The target is the ribosomal-processing cysteine protease Prp from an unclassified Dehalobacter.

Target sequence: MIKVSVSNNGFSVHGHANFKPYGEDIVCSAVSAITQSIANGLYKFCDASYASHEGLLAVYVSNPDDCCKALLFSLRYGLQQIQKEFPEYLSLTEVWDCA

Starting binder: SLLRKLRIIVSGLRNNGIKVRIVGEEEGEEEATVYLEFLEERLVGKRFASVADFQMFLLRVSQSALRESGVDISKYQIGIEVSEDSMRITLTRQ

Structure prediction before any mutation:
């Protein structure tokens, strides 16, 4: 199962979906494409920093502006669509407007 | 220089209770890296609930240390690679 956490200050992603139609893992590919695309946007527009550790990626923004929040919202929305289609392979935790 | 900024980050980590030793430094035109060994074991599981929490802490302290020293963090990207007993921090010009 892939686990993603998203907040106004960034996101973290780790794990494997263990979804393997012959020769491919389309859930891992879809999550990777979305997270890398959003991460690159965060690096370019939002002063984001990253950390990695054995299949874990964390991306952090200390003072998110509206552009950063829009990018993180888009990440959450895309992952929700994947989770809806493949609920057994993706866990999404959101720390949005609550402490 | 890039290495000076990396040393500011290392000082920030130490001020926040992360005991590390510098074991290597590299500097090029656009990027520098500092290699660190942890002087305490099992920080994850004891001080931090997860690796992700530890990573977010490291990133938050690193950006804060540079900002508090007057560095315009928009001009640099911080990358951190964490292992069980070591880490490397890379600072890249944007």

All structures here are computed, and every statement about binding is a prediction drawn from those models, not a measurement.

The first variant, I78K, has far lower predicted affinity than the starting design, which serves as the reference. Binder I78 sits in strand 3 and pairs backbone to backbone with target Y50, whereas the lysine variant finds no reliable binding pose. That hydrogen bond needs no particular side chain, so the charge may instead unsettle the packing that positions the strand.

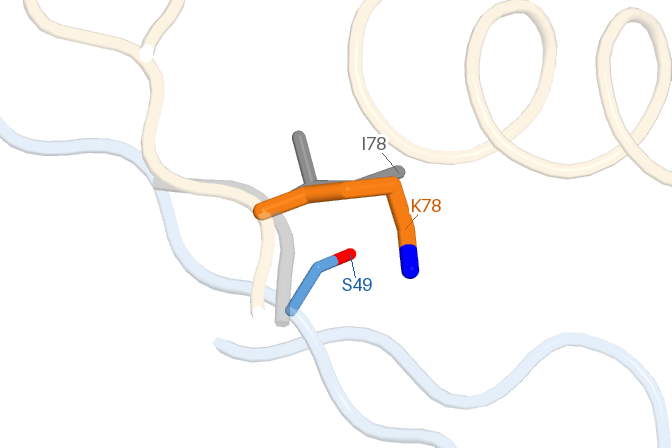
I78K beside target S49, with the old side chain in gray, the new one in orange and target residues in blue. Throughout, dashed lines are the polar contacts of just the one model drawn; a bond that most other predictions lack is treated as absent in the text.

With L59W, computed binding goes down sharply. From binder helix 3, L59 rests against target S49, Y50, A51, A58 and Y60. The tryptophan variant cannot be docked with confidence, probably because the indole is too large for this closely surrounded site.

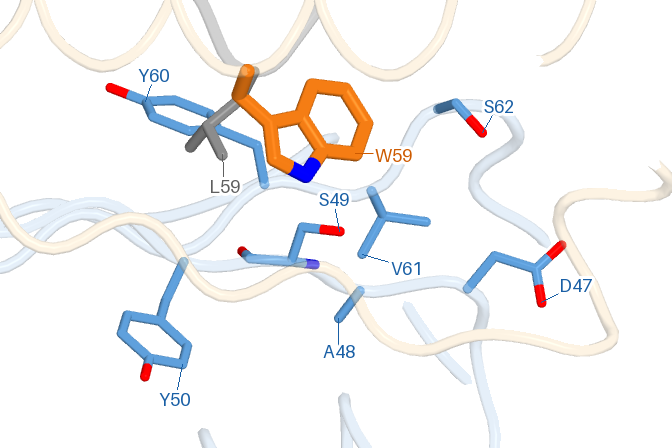
L59W among target residues including S49, Y50 and Y60.

V82I is predicted to be harmless. This strand 3 position keeps its backbone pairing with target S52 and trades a hydrogen bond to target H53 for packing against it. There appears to be room for the extra carbon but no benefit, and valine stays.

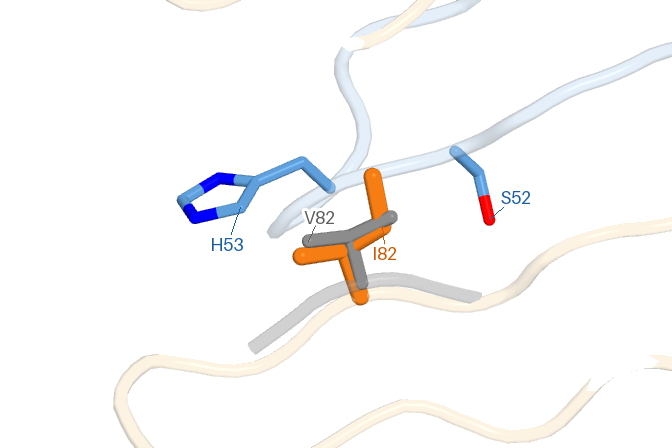
V82I with target S52 and H53.

Q94M leaves predicted affinity about where it was. The binder's terminal glutamine hydrogen-bonds to the backbone of target Y43, which methionine only grazes. That bond seems dispensable, though the reference retains Q94.

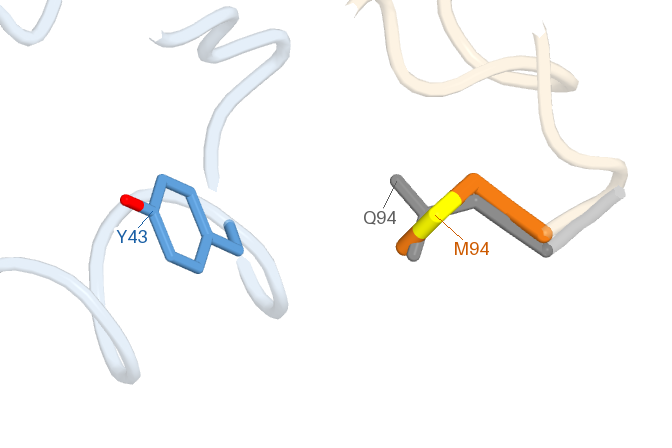
Q94M next to target Y43.

The modelled interaction gets much weaker with M56P. Binder M56 reaches from helix 3 to target F11, A58 and Y60, and with proline no dependable pose emerges. Proline lacks both that reach and a backbone NH, so it likely disrupts the helix as well as the nonpolar packing.

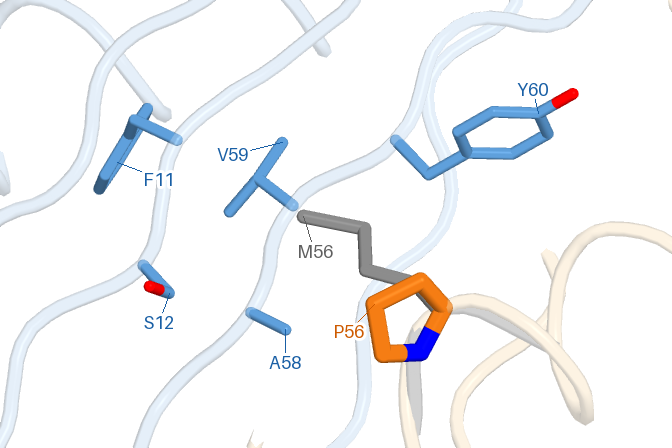
M56P facing target residues including F11, A58 and Y60.

For L43I/Q77L, computed binding goes up by a large margin, and this variant becomes the reference. Binder position 43, in helix 2, has no consistent target contact with either residue. In strand 3, L77 lies against target Y43 and Y50 as glutamine did, and a nonpolar side chain plausibly suits those aromatic rings better. Elsewhere, binder Q55 gains contact with target L56, binder M56 with target V59, and binder R67 forms a salt bridge with target D47. Neither substitution is tested alone, so the credit belongs to the pair.

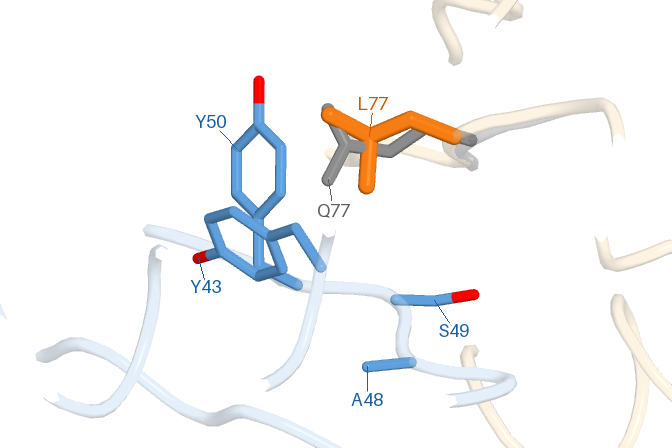
Q77L with nearby target residues, including Y43 and Y50.

I78L makes little difference to computed binding and is not kept. Leucine preserves the backbone pairing with target Y50 and adds packing on target S49, while binder A52 and I73 lose their contacts with target L56 and D47, respectively. Set beside the lysine result, this suggests that nonpolar character matters more here than branching.

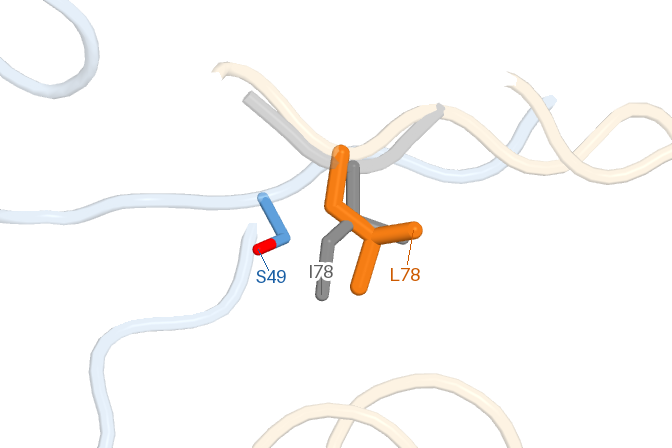
I78L beside target S49.

Predicted affinity is far lower for M56N/Q63N, both in helix 3. Binder M56 covers target F11, A58, V59 and Y60, but asparagine merely brushes A58. Binder Q63 hydrogen-bonds to target S49, S62 and the D47 backbone, and the shorter N63 keeps only the bond to S49, though it still packs on Y60. The salt bridge from binder R67 also disappears. Lost nonpolar coverage and shorter polar reach could both contribute.

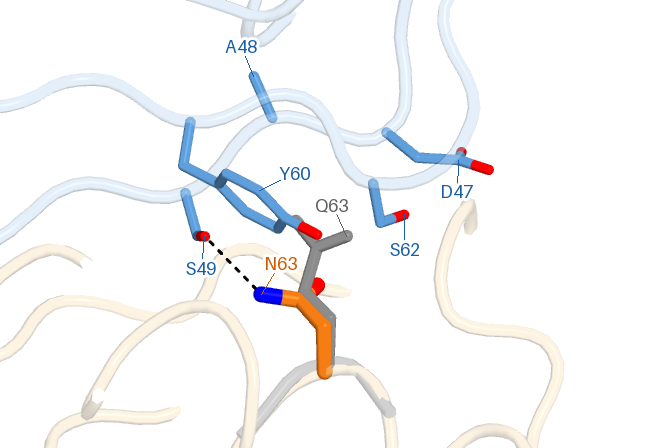
Q63N near target residues including D47, S49, Y60 and S62.

L59V/R67H is predicted to be neutral, so the reference stands. Valine keeps leucine's contacts except that with target A58. Further along helix 3, histidine gives up arginine's salt bridge to target D47 and hydrogen bond to target S62. These links may be dispensable, or new bonds from binder Q55 to the backbone of target A51 and L56 may compensate.

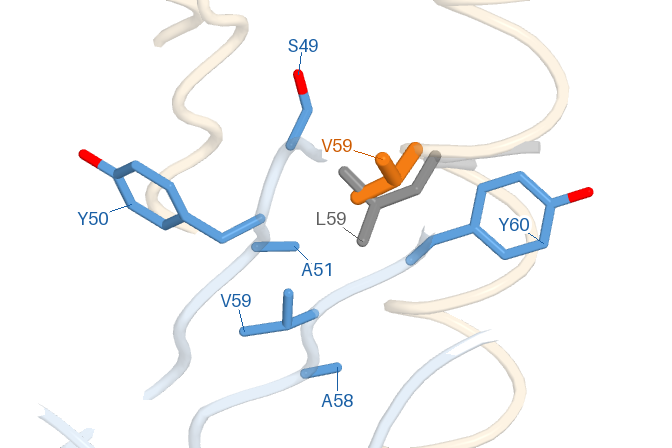
L59V among target residues including Y50, A51, A58 and Y60.

With I80V, the modelled interaction is essentially unchanged. Both residues pair through the strand 3 backbone with target Y50 and S52 and pack on target A51. Isoleucine remains, although its extra carbon appears to add little.

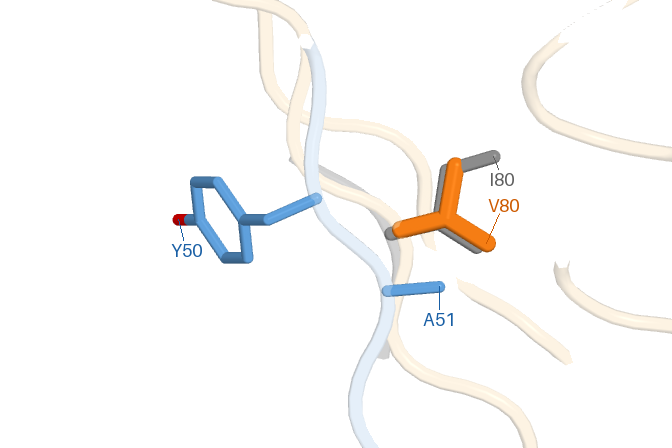
I80V with target Y50 and A51.

A52M is predicted to be harmful. Binder A52, in helix 3, sits against target L56, whereas methionine extends to target S12. Binder M56 meanwhile loses target F11 and V59, and binder Q55 loses its bond to the backbone of target S52. The longer side chain may be nudging the helix away from its better contacts.

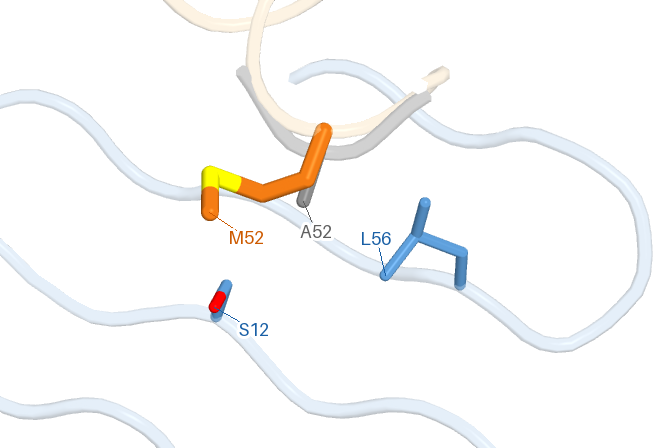
A52M with target S12 and L56.

Computed binding holds steady with Q55I, which is not carried forward. Isoleucine matches this helix 3 glutamine's packing on target A51, L56 and A58 but cannot hydrogen-bond to the backbone of target S52. Filling the space may matter more here than the polar bond.

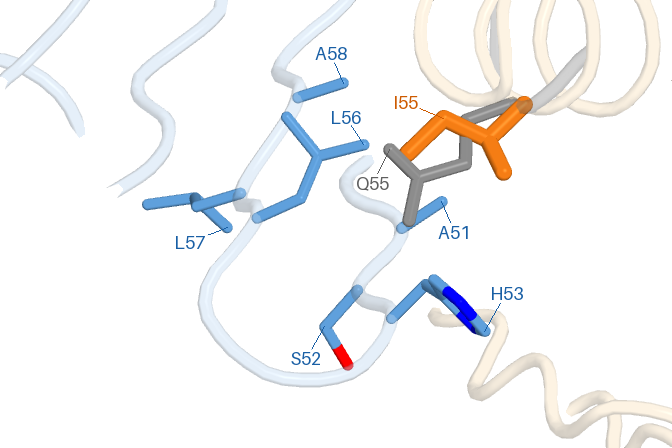
Q55I among target residues including A51, S52, L56 and A58.

Q63H gives higher predicted affinity and becomes the new reference. Histidine loses glutamine's bond to the backbone of target D47, but keeps the hydrogen bonds to target S49 and S62 and extends the packing from S49 and Y60 to A48 and S62. Nearby, the backbones of binder S74 and I78 gain bonds to target D47 and S49, respectively. A flat, polar ring seems to suit this site by satisfying the serines while covering more surface.

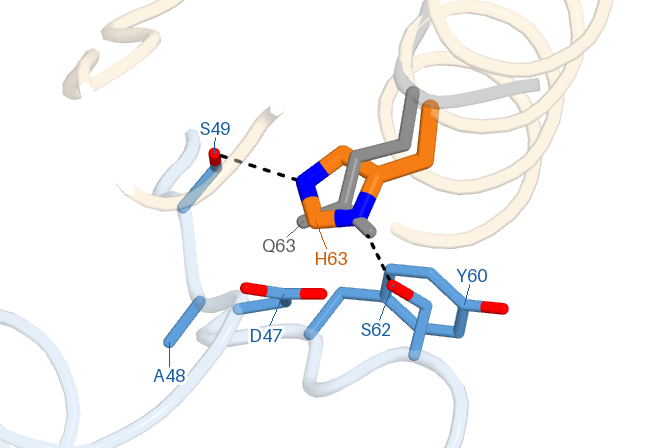
Q63H near target residues including A48, S49, Y60 and S62.

For I73L/S83E, the modelled interaction is about as strong as in the reference, and the pair is dropped. Both positions lie in binder loops. Leucine packs on target D47 as isoleucine does, and glutamate, like serine, hardly reaches target H53.

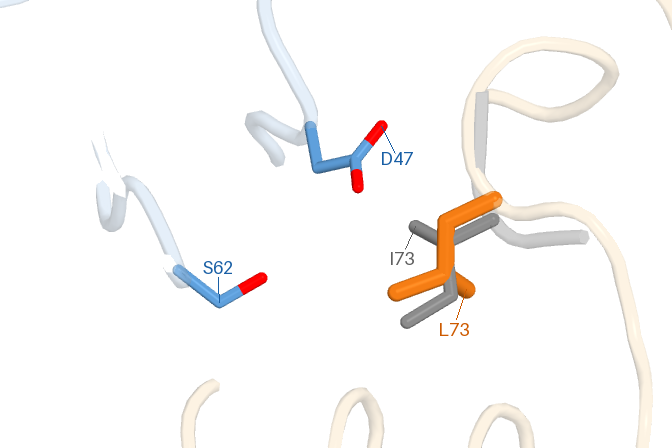
I73L with target D47 and S62.

R42N has no clear effect on predicted affinity and is set aside. Neither residue makes lasting contact with the target from this binder loop. A hydrogen bond appears between binder E81 and target S52, without evident benefit.

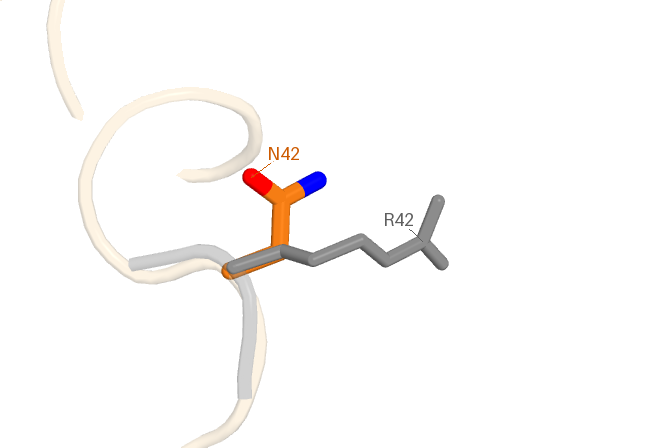
R42N, with no target residue close enough to be drawn.

S83E on its own leaves computed binding level and is not adopted. Binder position 83 again only skims target H53, and the bond from binder E81 to target S52 appears here too. The added charge is probably too peripheral to matter.

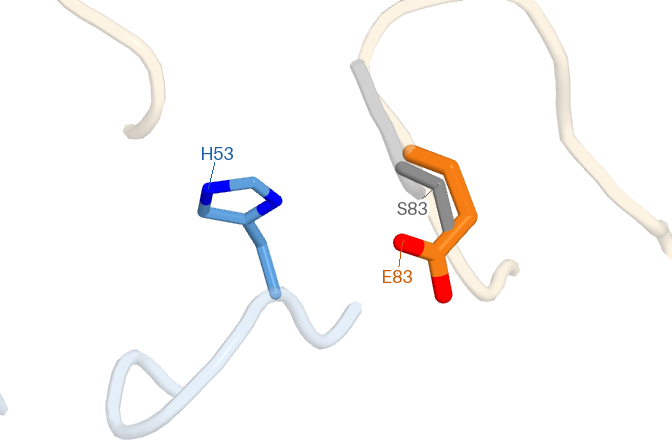
S83E beside target H53.

The best design overall is L43I/Q77L/Q63H, with far higher predicted affinity than the start.

Final binder: SLLRKLRIIVSGLRNNGIKVRIVGEEEGEEEATVYLEFLEERIVGKRFASVADFQMFLLRVSHSALRESGVDISKYLIGIEVSEDSMRITLTRQ

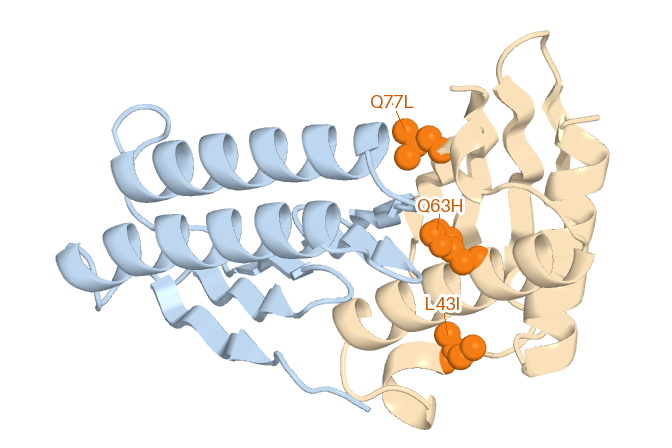
The whole final complex, with the target in pale blue, the binder in pale orange and side chains that differ from the start as orange spheres.

The predictions favor a binder that pairs a strand with target Y50 and S52 and lays a helix across the adjoining sheet. In the strand, binder positions 78, 80 and 82 supply the backbone bonds and accept modest aliphatic side chains. Leucine at 77, against target Y43 and Y50, is favored in combination with isoleucine at binder position 43.

In the helix, the models favor a long nonpolar residue such as methionine at 56 to cover target F11 and Y60, a compact aliphatic one at 59, and a small one at 52. Histidine is the best residue tried at 63, where it packs and hydrogen-bonds with target S49 and S62. Binder position 55 accepts glutamine or isoleucine, and the loop substitutions tried make little predicted difference. The computed results argue against lysine at 78, tryptophan at 59, proline at 56, methionine at 52, and shortening 56 and 63 together to asparagine.